Interviewer: What surface of the target does the binder cover?

Designer: Mainly one face of a helix near the N-terminus, plus a neighbouring strand. The target is a polymerase nucleotidyl transferase domain-containing protein from Desulfovibrionaceae. All structures and binding effects here are computed, not measured, and may be mistaken.

Interviewer: The target sequence is MIEPQTWVADALARMKKAFGPRLAYLGLQGSYRRGEATETSDIDLVVLLDTVEPVDLDIYRSIVHALPEGHKACGFCSGTEEFFHWPRHELLPFSMDTDDYYGRLKDFLPPLSQEDARAGAKIGASALLHLLTHSYLYAEPEARTAILKDAYKAAFFVMQVVYYLASGQYCRSKKELLACLDGAEKEILQAGLDVPAWLAAHTETQAFALLRGWCGGVLTGNESV

The starting minibinder is MEEYITLEEFLELLREEKKKRGLIEDDDFEMTERDKRFLDVYDSAGGEMTKEDFLEYINIVYR

This is the structural model for those sequences.
Amino acid sequence: MIEPQTWVADALARMKKAFGPRLAYLGLQGSYRRGEATETSDIDLVVLLDTVEPVDLDIYRSIVHALPEGHKACGFCSGTEEFFHWPRHELLPFSMDTDDYYGRLKDFLPPLSQEDARAGAKIGASALLHLLTHSYLYAEPEARTAILKDAYKAAFFVMQVVYYLASGQYCRSKKELLACLDGAEKEILQAGLDVPAWLAAHTETQAFALLRGWCGGVLTGNESV
Amino acid sequence: MEEYITLEEFLELLREEKKKRGLIEDDDFEMTERDKRFLDVYDSAGGEMTKEDFLEYINIVYR
């Protein structure tokens, strides 16, 4: 695993040398930002340049590959104009999940609203509901646990937005969100921490039904909560 | 024109900032693993680190 603070400082120094005033922003998101990183975690660096051409991406790639564990570098690189016009339902959680290290991400965002959060929750819930239904109908039996793991992992990100809509609070980590939840949502997030362990006491059909039912509620606007 | 710090100035600034933050005392400075990685940041700047850059980076490193 990397040490995020020195890794990000190193990345910043290299980006400044390569791009100079063209470097608009650098930040960190993902499991390293959340304090949830493991040996297999990606390093989710966020970089905005004034503009992006293929030659800039070649330079960017050479920089991140030279950093410690650089093969795990992942995340987001964009021009400031493209970022400003990014779908607002994606920008809202993106902005709340990013820590600033150079510049301020808010200086590059369009206005964001509760309607953008609502759109994000519906889009996320529909994608999960489809994935779950398709898997139940068509996946090979040996693939089902892996698909459930992916679905439950993705559910956390949808649930952050749903809880934000209900409470006004954006929980930035699984630990923080879990402390706020009860009922089905708490069970879903708890199951997502270790789906194989949860399946020791439950069936795959129960895992499917729990998450699909929740997604259905979000999608129909009956997430009362 | 930029005023870039030398390696000697970097090490002096590092000692000074750590002392100001209560991380070391005057008569004993031994580089930690974090300090060695911060030295890698100086190297990554390719000799083009200003004092302002140094302050920015140490605030990230010791955030």
């Amino acid at each position: 695993m990397i040490e995020p603070q020195t890794w990000v400082a190193d990345a910043l120094a290299r980006m400044k040398k390569a791009f100079g005033p063209r470097l608009a922003y650098l930040g960190l998101q993902g499991s390293y930002r959340r304090g949830e990183a493991t040996e297999t975690s990606d390093i989710d660096l966020v970089v905005l340049l004034d503009t992006v051409e293929p030659v800039d991406l070649d330079i960017y790639r050479s920089i991140v590959h030279a950093l410690p564990e650089g093969h795990k570098a992942c995340g987001f690189c964009s021009g400031t104009e493209e970022f400003f016009h990014w779908p607002r339902h994606e920008l809202l959680p993106f902005s709340m999940d990013t820590d600033d290290y150079y510049g301020r991400l808010k200086d590059f965002l369009p206005p964001l609203s509760q309607e953008d959060a609502r759109a994000g929750a519906k889009i996320g819930a529909s994608a999960l509901l489809h994935l779950l239904t398709h898997s139940y109908l068509y996946a090979e039996p040996e693939a089902r646990t892996a698909i459930l793991k992916d679905a439950y992992k993705a559910a956390f990100f949808v649930m952050q937005v749903v809880y934000y809509l209900a409470s006004g609070q954006y929980c930035r980590s699984k630990k923080e969100l879990l402390a706020c939840l009860d009922g089905a949502e708490k069970e879903i997030l708890q199951a997502g921490l270790d789906v194989p362990a949860w399946l020791a006491a439950h069936t795959e059909t129960q895992a499917f039904a729990l998450l699909r039912g929740w997604c259905g509620g979000v999608l129909t606007g009956n997430e009362s909560v | 024109m930029e005023e870039y710090i030398t390696l000697e100035e970097f090490l002096e600034l590092l000692r000074e900032e750590k002392k100001k933050r209560g991380l070391i005392e005057d008569d004993d400075f031994e580089m930690t693993e974090r300090d060695k990685r911060f030295l890698d940041v100086y190297d990554s700047a390719g000799g083009e680190m200003t004092k302002e850059d140094f302050l920015e980076y140490i605030n990230i490193v010791y955030r």

How do they meet?

Designer: Through the binder's second and third helices and nearby loops. They cover target A9, L12, A13 and Y101, and reach the charged target residues E3, D10, R14, K16 and K17.

Interviewer: Each trial changes the best design so far. What does R37→K + V41→I + I60→Q do?

Designer: It ranks far worse. In the starting binder, R37 rests on target T6, V41 on target A9 and D10, and I60 on target A9 and Y101. The variant has no reliable placement. Polar glutamine may suit that hydrophobic patch poorly, but the substitutions can't be separated.

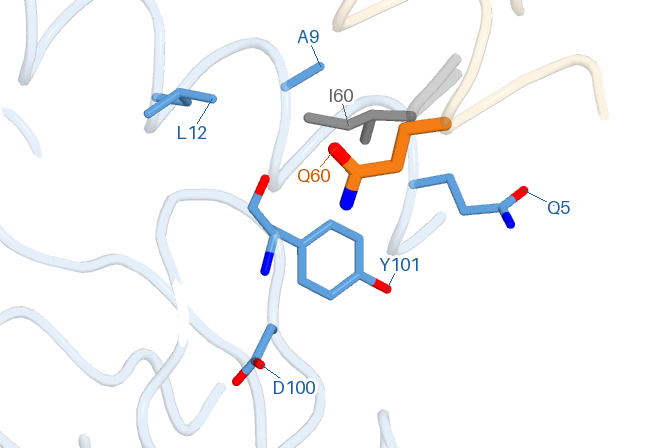
I60→Q overlaid on the earlier pose near target A9 and Y101, with the old side chain gray, the new orange and target residues blue. The close-ups each come from a single predicted structure, whose polar contacts are dashed; the text follows the consensus of the predictions, so the two can differ.

Interviewer: And S44→A + E48→D + I60→S?

Designer: This is predicted to be very damaging, and its position on the target is uncertain. Alanine lacks the hydroxyl that bonds binder S44 to target D10 and R14, aspartate shortens the reach to target K17, and serine offers less hydrophobic surface. Any could contribute.

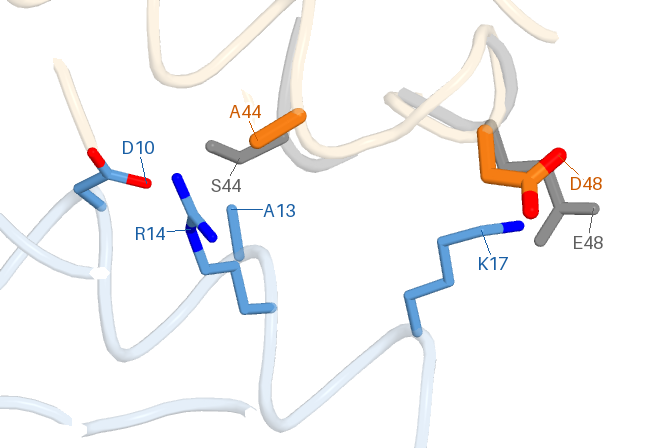
S44→A + E48→D overlaid on the earlier pose near target D10, R14 and K17.

Interviewer: What about A45→R alone?

Designer: The prediction is much weaker binding, with no dependable pose. Binder A45, in the second helix, only grazes target A13 and K17. A long, positive arginine may be crowded there or repelled by the lysine.

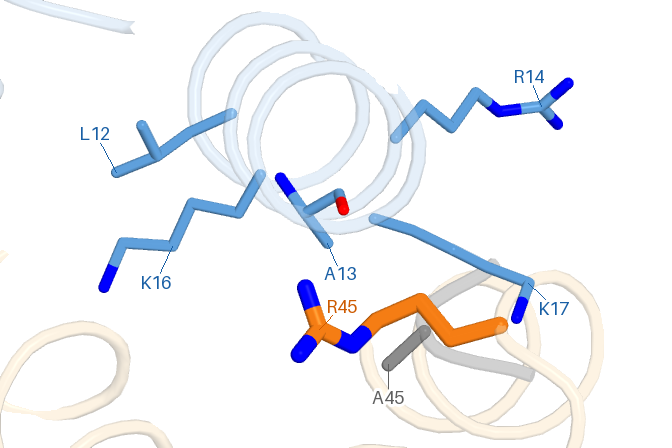
A45→R overlaid on the earlier pose near target A13 and K17.

Interviewer: How does V41→A + Y57→F + I60→V fare?

Designer: Far worse in the ranking. The original side chains cover target A9, D10, L12, A13 and Y101. Each replacement is smaller, so together they may leave the interface underfilled, though no trustworthy structure shows this.

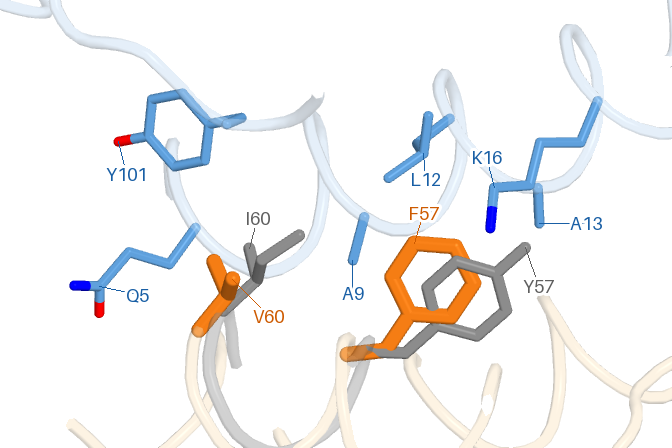
Y57→F + I60→V overlaid on the earlier pose near target A9, L12, A13 and Y101.

Interviewer: Take E48→D + E56→G + V61→I.

Designer: It is predicted to be tolerated, ranking about level, and is not kept. Binder D48 retains the salt bridge to target K17, while I61 touches target A9 as well as T6. Glycine gives up the bridge to target K16, binder R34 loses target E3, and binder I60 loses target A9. Gains and losses may cancel.

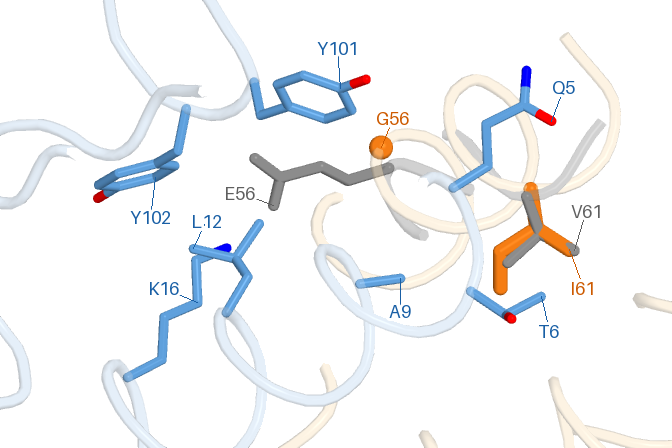
V61→I + E56→G near target T6, A9 and K16.

Interviewer: What happens with D40→V?

Designer: It is predicted to destabilize the complex greatly, leaving the docking unresolved. Binder D40 hardly contacts target D10, so the contacts don't explain this.

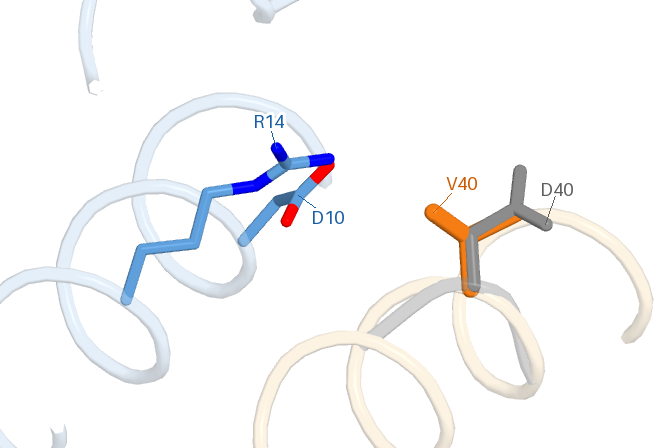
D40→V near target D10 and R14.

Interviewer: And E48→T + I60→M + R63→F?

Designer: That ranks much worse, without a credible pose. Threonine cannot keep the salt bridge to target K17, and methionine reshapes the contact with target A9 and Y101. Phenylalanine's side chain cannot hydrogen-bond to target Y101 or the backbone of target D100, the partners of binder R63. Lost polar contacts are a plausible cause.

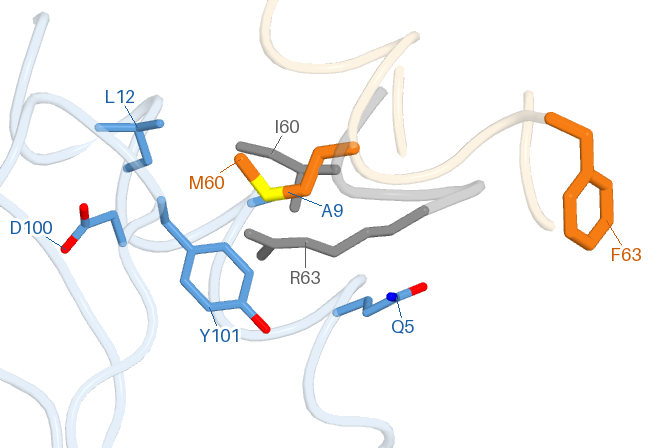
I60→M + R63→F near target A9, D100 and Y101.

Interviewer: What does S44→M do by itself?

Designer: The binder is predicted to bind far more weakly, and it has no secure placement. Its S44 hydrogen-bonds to target D10 and R14. Methionine is bulkier and has no hydroxyl, which suggests this charged spot prefers something small and polar.

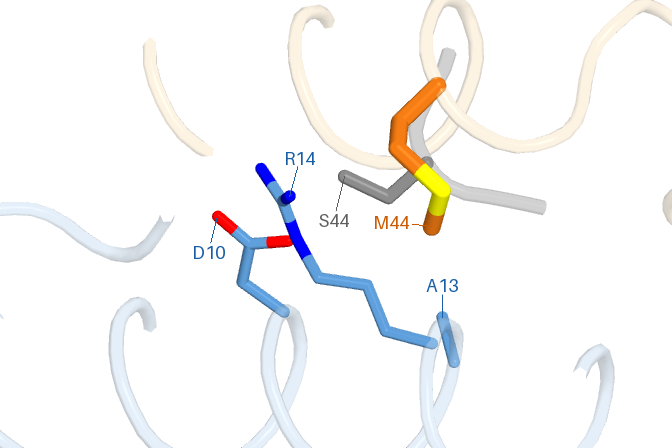
S44→M near target D10, A13 and R14.

Interviewer: How about R34→E + E56→L + Y57→F?

Designer: It ranks far worse. Binder E34 loses the salt bridge to target E3, whose charge it now shares. L56 trades the bridge to target K16 for packing against target L12 and Y102. F57 still covers target L12 and A13, but binder V61 leaves target T6. The new hydrophobic contacts apparently fail to compensate.

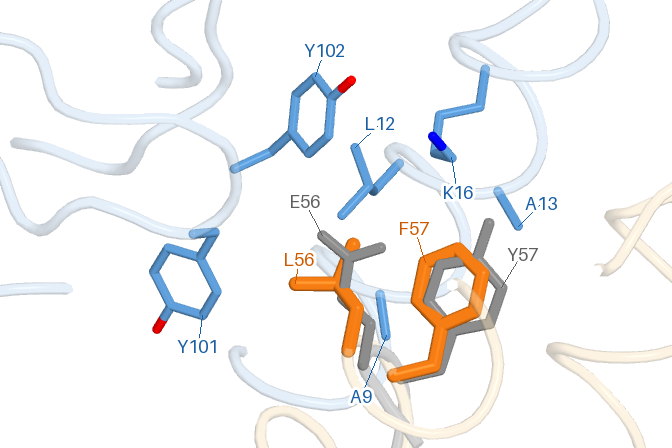
Y57→F + E56→L near target L12, A13, K16 and Y102.

Interviewer: And Y57→L alone?

Designer: Severe damage is predicted, and the pose becomes uncertain. Binder Y57, in the third helix, lies across target L12 and A13. Leucine is hydrophobic too, so tyrosine's broad ring, its hydroxyl or both probably matter.

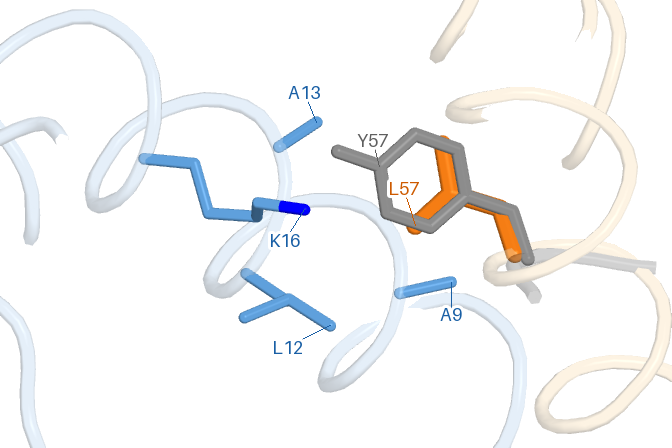
Y57→L near target L12 and A13.

Interviewer: What about D53→E?

Designer: This is predicted to bind more tightly, and it becomes the best design so far. Either acid on the binder's third helix forms a salt bridge with target K16. Glutamate's extra methylene may let it reach the lysine with less strain.

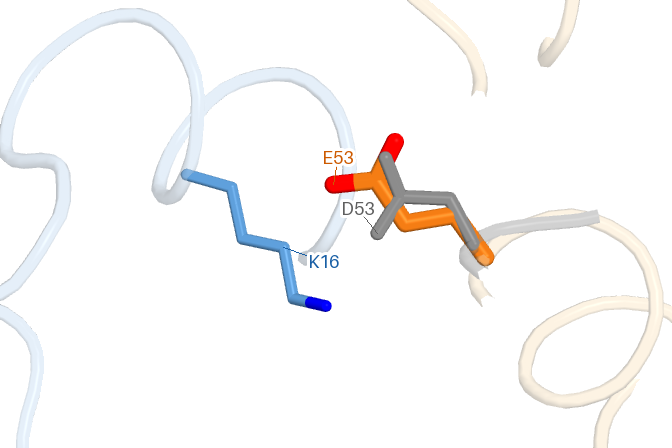
D53→E beside target K16.

Interviewer: With E53 carried forward, what does R34→N + R37→Y + S44→M do?

Designer: It ranks much worse. Binder N34 swaps the bridge to target E3 for a hydrogen bond to target T6. Y37 spreads from target T6 onto W7, D10 and P68, hydrogen-bonding to D10, and binder A45 gains a backbone hydrogen bond with target K17. But M44 drops serine's hydrogen bonds, and binder V41 loses target A9. Methionine is a suspect, given its result alone.

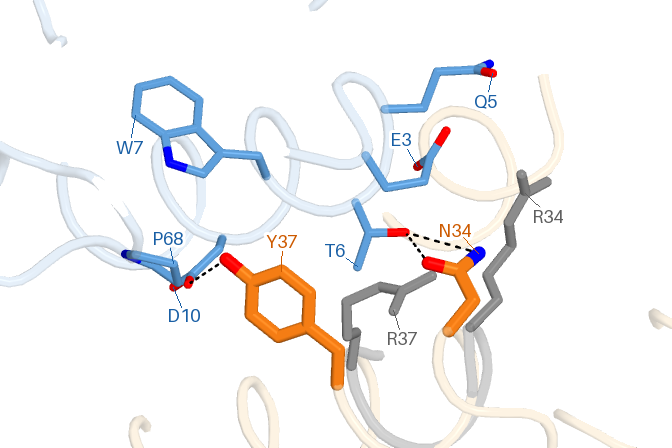
R37→Y + R34→N near target E3, T6, W7, D10 and P68.

Interviewer: And R37→K + E56→V + R63→N?

Designer: A large destabilization is predicted, with no convincing arrangement. These substitutions alter the binder's contact with target T6, remove a charge facing target K16, and shorten the side chain reaching target D100 and Y101. Their separate effects are unknown.

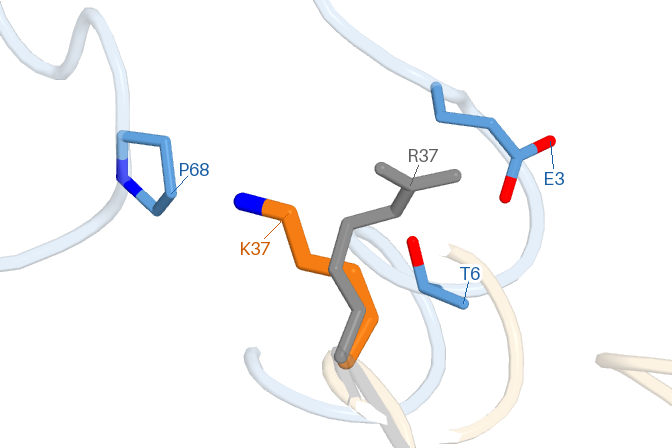
R37→K overlaid on the earlier pose near target E3, T6 and P68.

Interviewer: How does G46→D fare?

Designer: It ranks far worse. This binder loop position only brushes target K17 before and after, so the contacts offer no explanation. The loop may need a backbone shape that glycine adopts more easily.

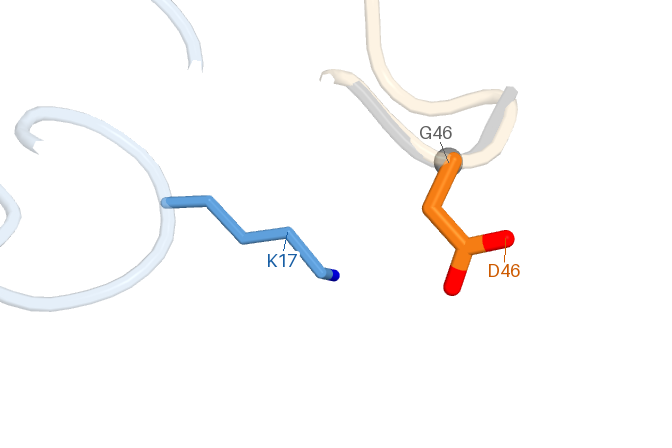
G46→D beside target K17.

Interviewer: What about S44→A + A45→V + E56→S?

Designer: Much weaker binding is predicted, and no pose stands out. The binder loses the hydroxyl facing target D10 and R14 and an acid facing target K16, while adding bulk near target K17. No single substitution can be blamed.

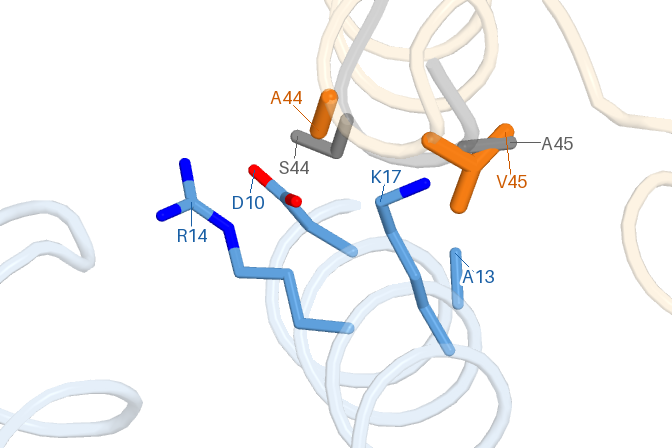
S44→A + A45→V overlaid on the earlier pose near target D10, R14 and K17.

Interviewer: And E53→R?

Designer: It is predicted to be highly damaging, and the docking becomes unreliable. Binder E53 pairs with target K16, so arginine probably turns attraction into repulsion.

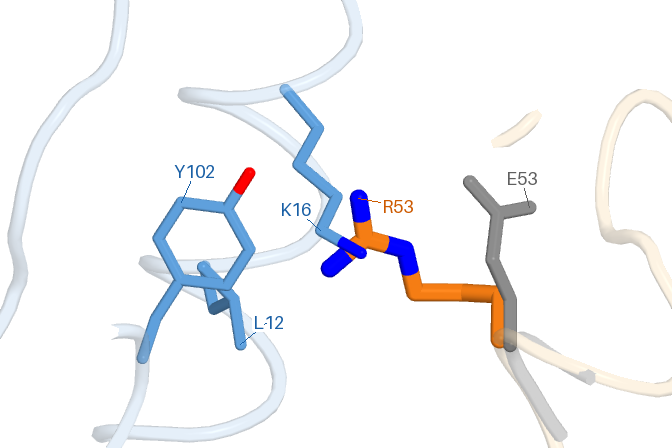
E53→R overlaid on the earlier pose near target K16.

Interviewer: What does R21→K + R34→K + A45→V do?

Designer: The set is predicted to be advantageous and becomes the best design so far. Binder V45 rests against target A13 and K17, with a backbone hydrogen bond to K17, where alanine made only glancing contact. K34 exchanges the bridge to target E3 for a hydrogen bond to target Q5, and position 21, in the first helix, stays off the interface. Binder Y57 gains target K16, while V41 loses target A9 and S44 loses target R14. Valine may fill a gap, but no trial isolates it.

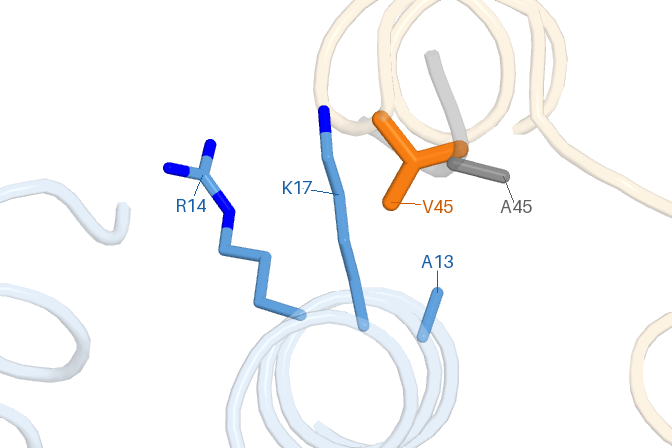
A45→V near target A13, R14 and K17.

Interviewer: On that design, what about I60→M?

Designer: It ranks worse and is dropped. Binder M60 keeps target A9 and Y101 and adds target V8 and L12. Binder S44 regains target R14 and V61 touches target T6, but Y57 loses target K16. Despite its wider reach, flexible methionine may fit less well than the more rigid isoleucine.

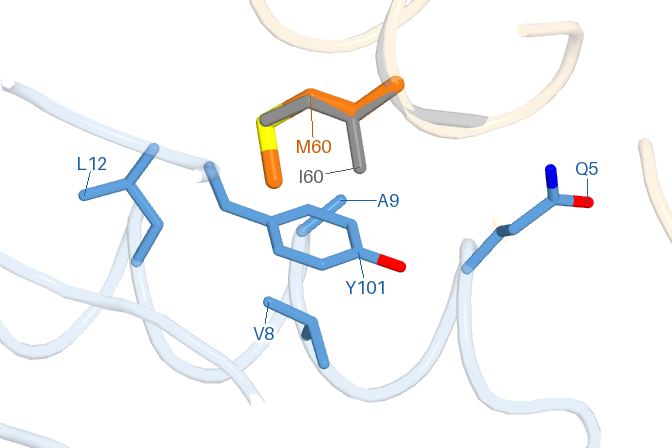
I60→M near target V8, A9, L12 and Y101.

Interviewer: Which design is best overall?

Designer: The one carrying R21→K + R34→K + A45→V + D53→E. It ranks far better than the start, and its interface is predicted with confidence.

Its sequence is MEEYITLEEFLELLREEKKKKGLIEDDDFEMTEKDKRFLDVYDSVGGEMTKEEFLEYINIVYR

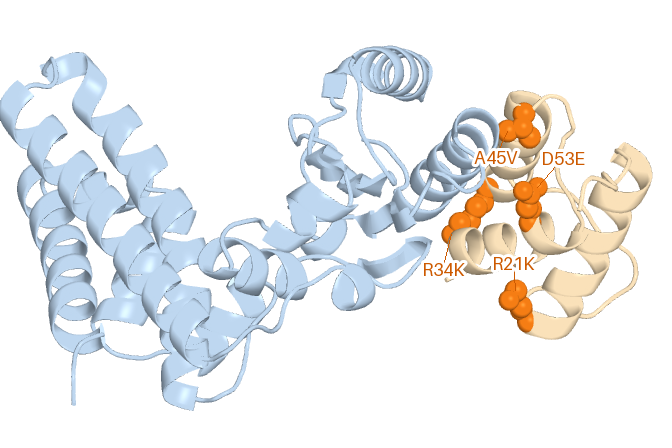
The final complex, with the target pale blue, the binder pale orange and the changed side chains as orange spheres.

Interviewer: What does this target want from a binder?

Designer: The predictions favor close packing along its helix: tyrosine at binder position 57 over target L12, A13 and K16, and isoleucine at 60 against target A9 and Y101. The best design also has valines at 41 and 45, against target D10 and against target A13 and K17, though neither is tested alone.

Around that core, they favor a small hydrogen-bonding side chain at binder 44 for target D10, and acids near target K16. Glutamate is preferred at binder 53, although in the final model the salt bridge comes from binder E56. Binder K34 and R37 meet target Q5 and T6, and R63 reaches target D100 and Y101, with less certain individual importance.

The predictions argue against arginine at binder 45 or 53, near the target's lysines, and against methionine at 44 or 60 and leucine at 57. They also favor keeping binder D40 and G46, despite how little these touch the target.